# A nanobody against a Clostridia flavodoxin family protein

The starting design is a 125-residue nanobody that lays its CDR3 loop along a strand of the target, a flavodoxin family protein from a Clostridia bacterium. Every structure and effect described here comes from computational prediction, with no binding measured.

Target sequence: MKRVIAFVGSPQRYGNTAALVEEAAKGAKDAGAEVKVYYLNELDFKSCQSCLTCRQKPECGQQDDLTPIYDEIAQADAIIIGSPVYMWQVSSQVKKLFDRFYVLTDANLKPRFGIKNTLMIYSQANPNPDRHKAYFEYTAKMLASLFGLNVVDTLIASAAISPDTAKSNQCLMVQAFTAGRQLVS

Starting nanobody: QVQLVESGGGLVQAGGSLRLSCAASGRTSSILTVGWFRQAPGKEREFVAAILWNIPRTYYADSVKGRFTISRDNAKNTVYLQMNSLKPEDTAVYYCAASVYASLKNTGEEWYDYWGQGTQVTVSS

The two are predicted to dock like this:
Amino acid sequence: MKRVIAFVGSPQRYGNTAALVEEAAKGAKDAGAEVKVYYLNELDFKSCQSCLTCRQKPECGQQDDLTPIYDEIAQADAIIIGSPVYMWQVSSQVKKLFDRFYVLTDANLKPRFGIKNTLMIYSQANPNPDRHKAYFEYTAKMLASLFGLNVVDTLIASAAISPDTAKSNQCLMVQAFTAGRQLVS
Amino acid sequence: QVQLVESGGGLVQAGGSLRLSCAASGRTSSILTVGWFRQAPGKEREFVAAILWNIPRTYYADSVKGRFTISRDNAKNTVYLQMNSLKPEDTAVYYCAASVYASLKNTGEEWYDYWGQGTQVTVSS
């Protein structure tokens, strides 16, 4: 049984990012995976504090809501990460998570816990799905090289100007479900 | 296949206390949230309280804040609902439910994947 861990990186619990991540998670579950879904805005954790503990041992020096989740990431076969595009990048919540992923990189700048197929989900107000393409591609490259998060698909919800935009788009919801199924297939 | 079994229900006088238990068994590794719901006669089932399985966070319906405490014992795969200062309005069948979503603000039934059979709590005046 494959294990999937999903992160919702939006402060809006019932918004577009959450809806798409939840739909992808349903797709993975439909394909037989064990799925866990976390909401970053409901977790209490600080950004990386540059303590460098993770350079000496395979654990973060901070003990907080991420502590039990690191073990789950290490054991996961696949990862789903969803974020709105805020200020041209992932949300600050997802950026905090990425900074805390330094623990996933060993002393030789190689992934500590192997390769994990990763689905990235972005929601953006801009109607052009290529508006942030260079950023999405660079992020995928760096997630793979440093953390072992091999981005196999990126789903973009464009023109997401209301909380209901994704839910009202049947094609997009089917794409999210299908991407989740394919992630563990 | 997750099984949830509630226990600890019964008859109690107003102002009294009861502790409900919810024992989880089977494939519990994916459970992230355990919640309690209740259903009074002739009413819809309503949210009472929830706790995250791996992270010490809780959430309570306004009607029970300050009187009810949800807690967990990871060694026993059991969640408890301590109910103090009970009122006749607390009379209901209490249901334990479990979710793969780690959000305490999901107070609707549709977010819960597994359900127990319920235990009766009756508060006499």

Residues are numbered sequentially along each chain, without an antibody numbering scheme.

In CDR3, the backbones of V100 and A102 hydrogen-bond to the backbone of target V37, while S103 through N106 meet target R13, Y14, Y39 and E42. Binder Y101 and W111 rest against target E22 on a helix, and binder D113 forms a salt bridge with target K29. CDR1 follows the strand past target E34, K36 and Y38, and CDR2 reaches the target's acidic D44, D65 and E72.

Each trial makes one mutation in the binder and is compared with the baseline, the best design so far.

## CDR3 and the target's R13–Y14 loop

Problem: Trial 1 makes T107->Y in CDR3. How does the design respond?

Solution: The mutation is predicted to boost binding, and it enters the baseline. The threonine has no consistent contact with the target, whereas the tyrosine just reaches target Y14. A longer, aromatic side chain may begin to cover that ring, though so light a contact explains the gain only in part.

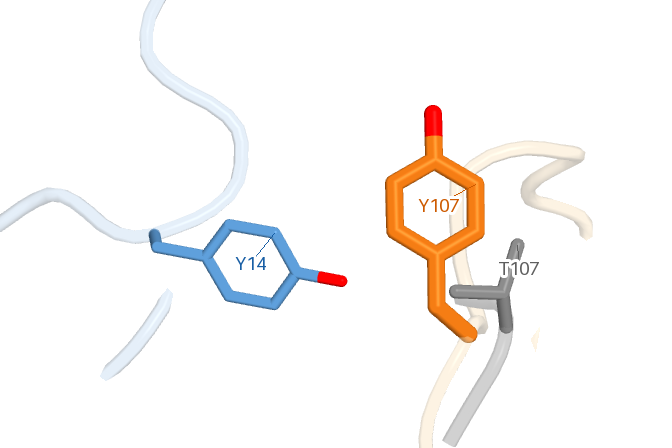
Binder T107->Y beside target Y14, with the old side chain gray, the new one orange and target residues blue. Throughout, dashed lines are the polar contacts of just the one model drawn; the discussion ignores those that don't recur across predictions.

Problem: Trial 2 tries W111->N in CDR3. What is the effect?

Solution: Predicted binding is essentially unchanged, so W111 stays. The tryptophan lies against target Y14 and E22, and the small, polar asparagine replaces that packing with a hydrogen bond to Y14. The two kinds of contact seem to be worth about the same here.

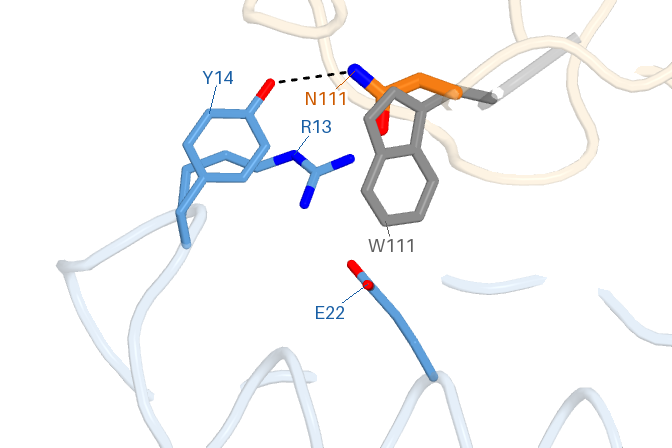
Binder W111->N with target R13, Y14 and E22.

Problem: What follows from S103->A, in CDR3, in trial 3?

Solution: This is predicted to diminish binding sharply, and the baseline keeps S103. The serine hydrogen-bonds to target R13 and E42 while nestling against R13 and Y39. Alanine lacks only the hydroxyl, yet the variant cannot be placed reliably on the target, which suggests that those hydrogen bonds anchor the loop.

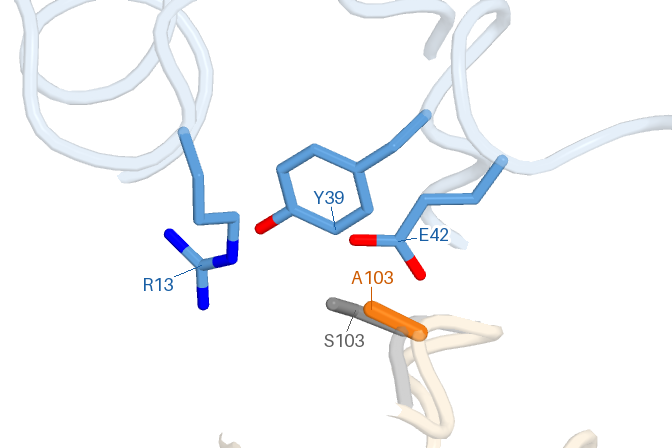
Binder S103->A with target R13, Y39 and E42.

## The target strand and its flanks

Problem: Trial 4 introduces A102->R in CDR3. How does it fare?

Solution: Arginine is predicted to diminish binding greatly and is discarded. The alanine pairs its backbone with target V37 and sets its methyl group against target Y38. With arginine, no trustworthy binding mode emerges. A long, charged side chain probably cannot fit where the backbones come so close.

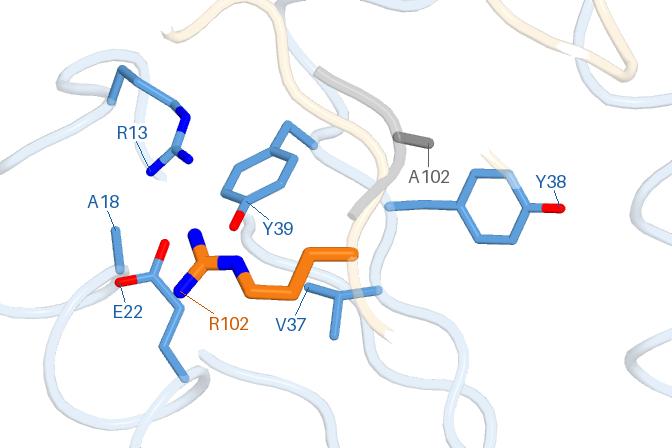
Binder A102->R, overlaid on the baseline pose, with target R13, A18, E22, V37, Y38 and Y39.

Problem: In trial 5, CDR1 receives L32->F. What happens?

Solution: The swap is predicted to diminish binding severely, so L32 remains. The leucine fits against target K36 and Y38, whose chain and ring offer nonpolar surface. Phenylalanine is also hydrophobic, but it leaves the nanobody's placement uncertain. Its wider, rigid ring may be the wrong shape for this spot.

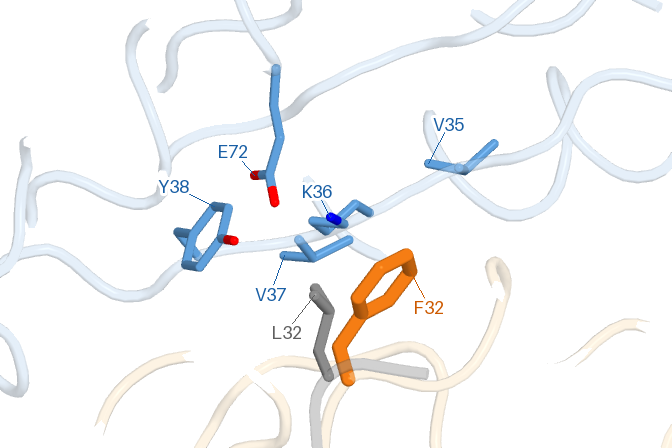
Binder L32->F with target V35, K36, V37, Y38 and E72.

Problem: What does K105->R, in CDR3, do in trial 6?

Solution: Predicted binding holds about level, and the baseline retains K105. Both residues lie along target R13 and E42 and make a backbone hydrogen bond to target Y14. That bond needs no particular side chain, and both side chains are long and positive, which may be why they are interchangeable.

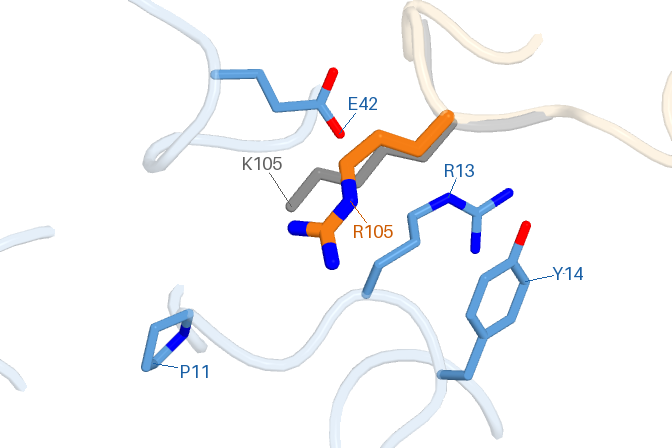
Binder K105->R with target P11, R13, Y14 and E42.

Problem: Trial 7 tests A102->I in CDR3. What is the result?

Solution: Isoleucine is predicted to diminish binding by a wide margin and is not kept. Alanine's backbone pairing with target V37 and its contact with target Y38 give way to a complex too uncertain to interpret. Because isoleucine is uncharged, bulk looks like the problem it shares with arginine.

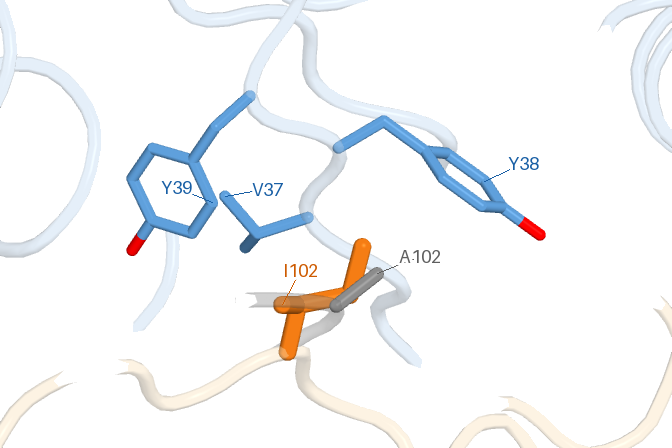
Binder A102->I with target V37, Y38 and Y39.

Problem: How does S103->G, in CDR3, perform in trial 8?

Solution: It is predicted to diminish binding steeply, and S103 stays. Glycine cannot supply the serine's side-chain hydrogen bonds to target R13 and E42, and no dependable pose is found. Glycine also loosens the backbone, but the similar result with alanine points to the missing hydroxyl as the common cause.

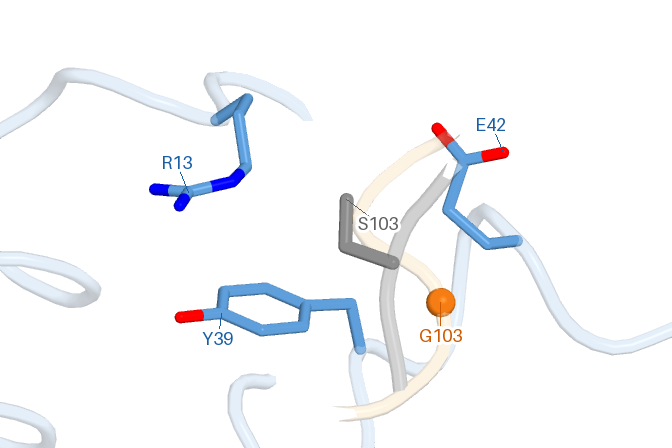
Binder S103->G with target R13, Y39 and E42.

Problem: Trial 9 makes V100->S in CDR3. Where does that leave the design?

Solution: Serine is predicted to boost binding, and it joins Y107 in the baseline. It preserves the valine's backbone pairing with target V37 and adds a hydrogen bond to target K29. Elsewhere, binder Y101 also gains a hydrogen bond to K29 and binder R27 forms a salt bridge with target E34, while binder K105 loses its packing against target E42. A small hydroxyl side chain plausibly suits the nearby lysine better than a nonpolar branch does.

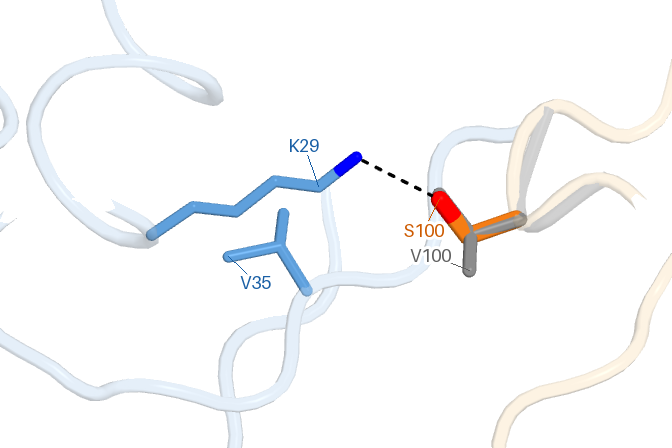
Binder V100->S with target K29 and V35.

## Around the target's acidic patch

Problem: Trial 10 brings R57->N into CDR2. What is the outcome?

Solution: The mutation is predicted to diminish binding markedly, so R57 is retained. The arginine forms salt bridges with target D44 and D65, while the shorter, neutral asparagine only grazes target E42 and D65. The salt bridge between binder R27 and target E34 disappears too. This acidic patch appears to call for a positive charge with a long reach.

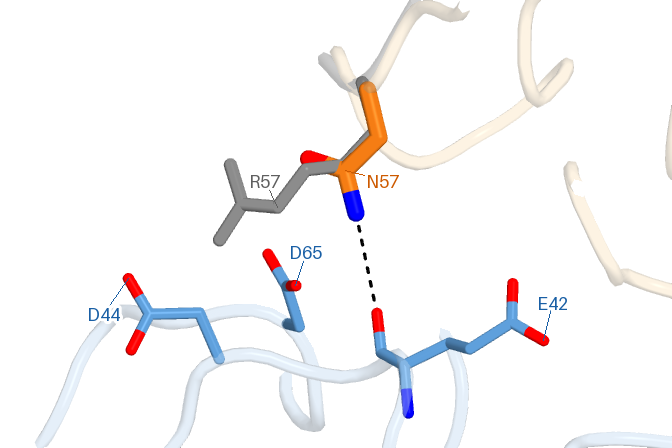
Binder R57->N with target E42, D44 and D65.

Problem: What comes of A102->D, in CDR3, in trial 11?

Solution: Aspartate is predicted to diminish binding heavily and is dropped. Where alanine sits snugly at target V37 and Y38, this variant has no convincing docked arrangement. Positive, hydrophobic and negative replacements now give the same result, so limited room is the simplest inference. Burying a charge could add to the cost.

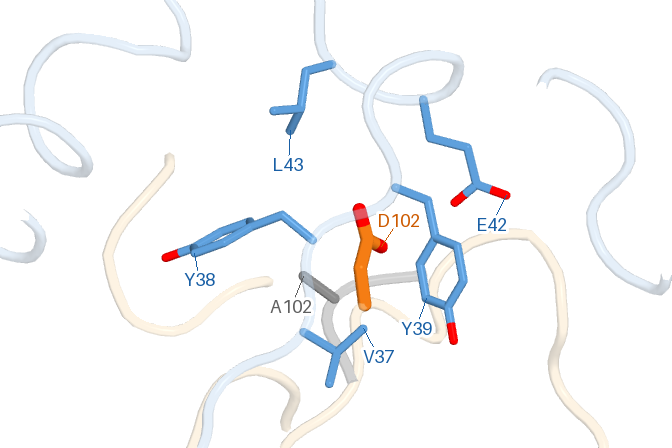
Binder A102->D with target V37, Y38, Y39, E42 and L43.

Problem: Trial 12 places L32->W in CDR1. How does it compare with the baseline?

Solution: Tryptophan is predicted to diminish binding substantially, and L32 stays. The new ring still touches target K36 but exchanges Y38 for E72. Binder S30 gains a hydrogen bond to target E34, yet binder S29 loses its backbone bond to K36 and binder Y101 comes away from target Y39. Together with phenylalanine, this suggests that aromatic bulk here disturbs the fit along the strand.

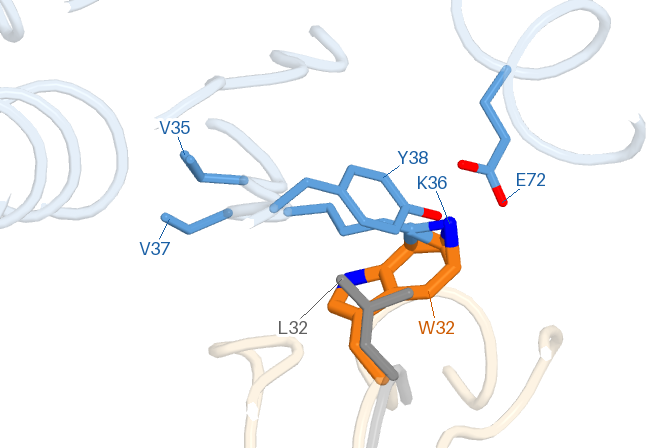
Binder L32->W with target V35, K36, V37, Y38 and E72.

Problem: In trial 13, CDR2 takes L52->F. What is the effect?

Solution: This mutation is predicted to boost binding and is carried forward with Y107 and S100. The leucine makes no lasting contact with the target, and the phenylalanine merely brushes target E42. Meanwhile binder R27 leaves target M1, and binder R57 loses its salt bridge with target D44. The ring may fill spare space, but the contacts do not account for the gain.

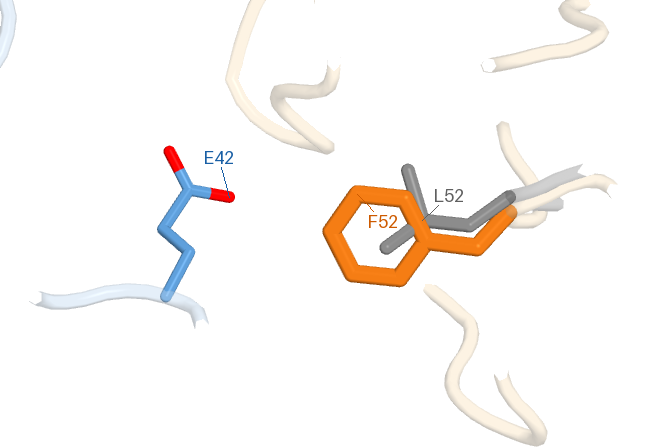
Binder L52->F beside target E42.

Problem: Trial 14 makes F52->W at the same position. What happens?

Solution: The change is predicted to diminish binding, so F52 remains. Phenylalanine only skims target E42, whereas tryptophan presses against both E42 and L43. Binder S30 gains contact with target E34 and binder R27 moves away from the like-charged target R3, but binder W111 loses its packing with target Y14. The larger ring may nudge the nanobody out of position, so more contact at one site need not help overall.

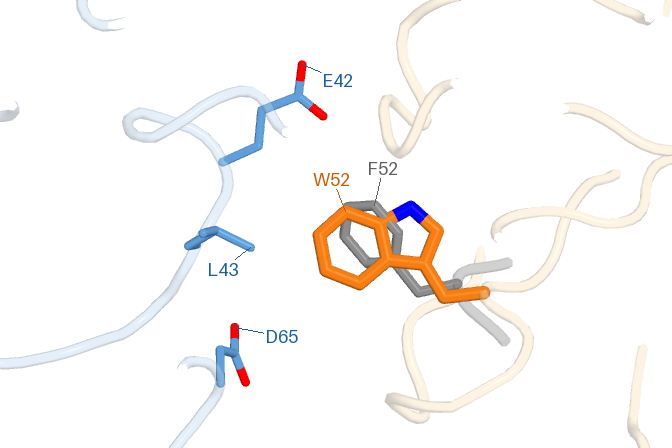
Binder F52->W with target E42, L43 and D65.

## CDR3 across the strand, loop and helix

Problem: Trial 15 repeats A102->I on the current baseline. How does it fare in this setting?

Solution: Once more it is predicted to diminish binding drastically, and A102 stays. Alanine still pairs with target V37 and touches target Y38, while the isoleucine variant again has no reliable placement. The mutations adopted since trial 7 seem to have opened no extra room.

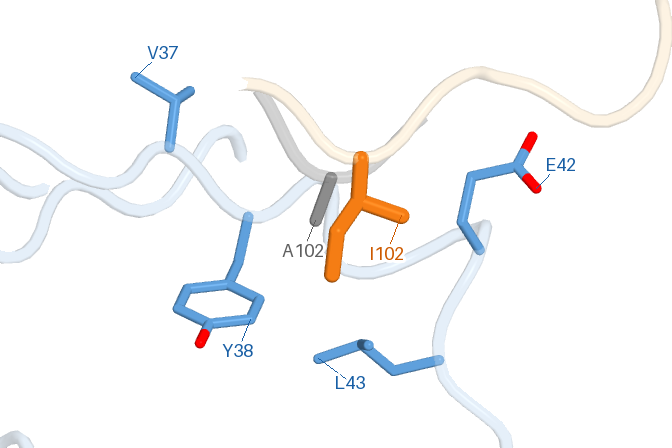
Binder A102->I with target V37, Y38, E42 and L43.

Problem: What does Y107->M, in CDR3, do in trial 16?

Solution: Methionine is predicted to diminish binding, and Y107 is kept. The tyrosine lightly touches target Y14, and the methionine makes similarly faint contact with R13 and Y14. Binder S29 and S30 gain contacts with target E34, and binder R57 regains its salt bridge with target D44. Binder R27 moves away from target R3 but loses its salt bridge with E34, and binder Y101 parts from target E22. These mixed shifts give no clear cause, though tyrosine's edge over both threonine and methionine suggests that a ring suits the site.

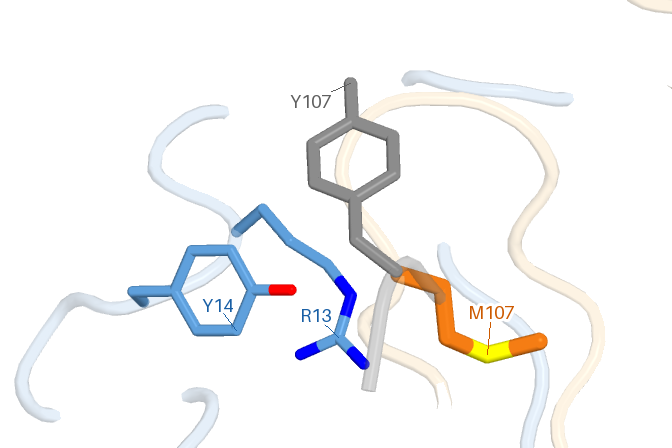
Binder Y107->M with target R13 and Y14.

Problem: Trial 17 makes W111->Y in CDR3. What is the result?

Solution: Tyrosine is predicted to boost binding, and the baseline takes it up. Like tryptophan, it lies against target Y14 and E22, and it adds a hydrogen bond to E22. Binder R57 also gains a hydrogen bond to the backbone of target E42, while binder K105 loses its packing with target R13. Asparagine traded packing for a hydrogen bond and broke even, so tyrosine's advantage may lie in offering both.

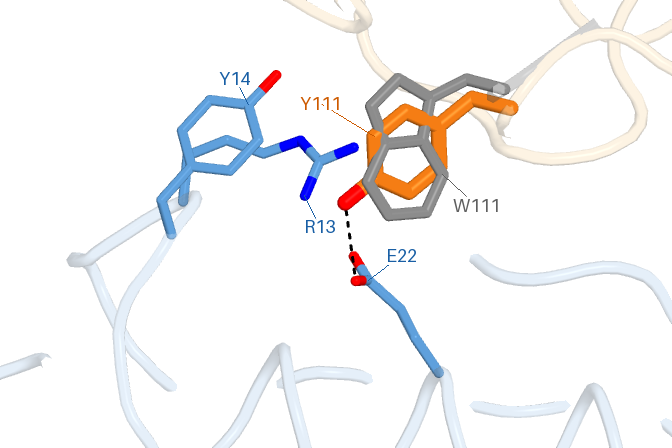
Binder W111->Y with target R13, Y14 and E22.

## What this target wants from a binder

The best design carries L52->F, V100->S, T107->Y and W111->Y. It is predicted to bind far better than the starting design, with a confidently modelled interface.

Final nanobody: QVQLVESGGGLVQAGGSLRLSCAASGRTSSILTVGWFRQAPGKEREFVAAIFWNIPRTYYADSVKGRFTISRDNAKNTVYLQMNSLKPEDTAVYYCAASSYASLKNYGEEYYDYWGQGTQVTVSS

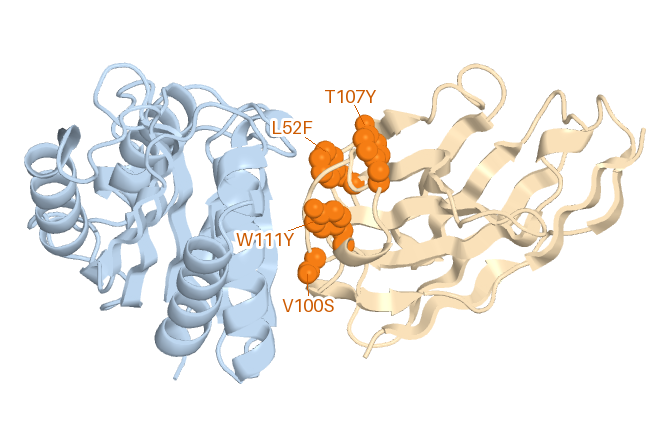
The whole final complex, with the target pale blue, the binder pale orange and the side chains that differ from the start as orange spheres.

The predictions favor a CDR3 whose backbone pairs closely with the target strand at V37. Binder position 102 needs the small side chain of alanine, and position 103 needs serine's hydroxyl for target R13 and E42. Serine is also preferred to valine at 100, where in the final model it hydrogen-bonds to the backbone of target V35, while binder Y101 and D113 engage target K29.

Around that core, the predictions favor leucine at binder position 32 against target K36 and Y38, and arginine at 57 facing target D65. Rings of moderate size do best elsewhere: phenylalanine at 52, tyrosine at 107 beside target Y14, and tyrosine at 111, where it combines packing with a hydrogen bond to target E22. Position 105 accepts either lysine or arginine.

The changes to avoid, on these predictions, are enlarging binder A102, removing the hydroxyl of S103, putting an aromatic ring at 32 and replacing R57 with a short, neutral residue. Tryptophan at 52 and methionine at 107 carry smaller predicted costs.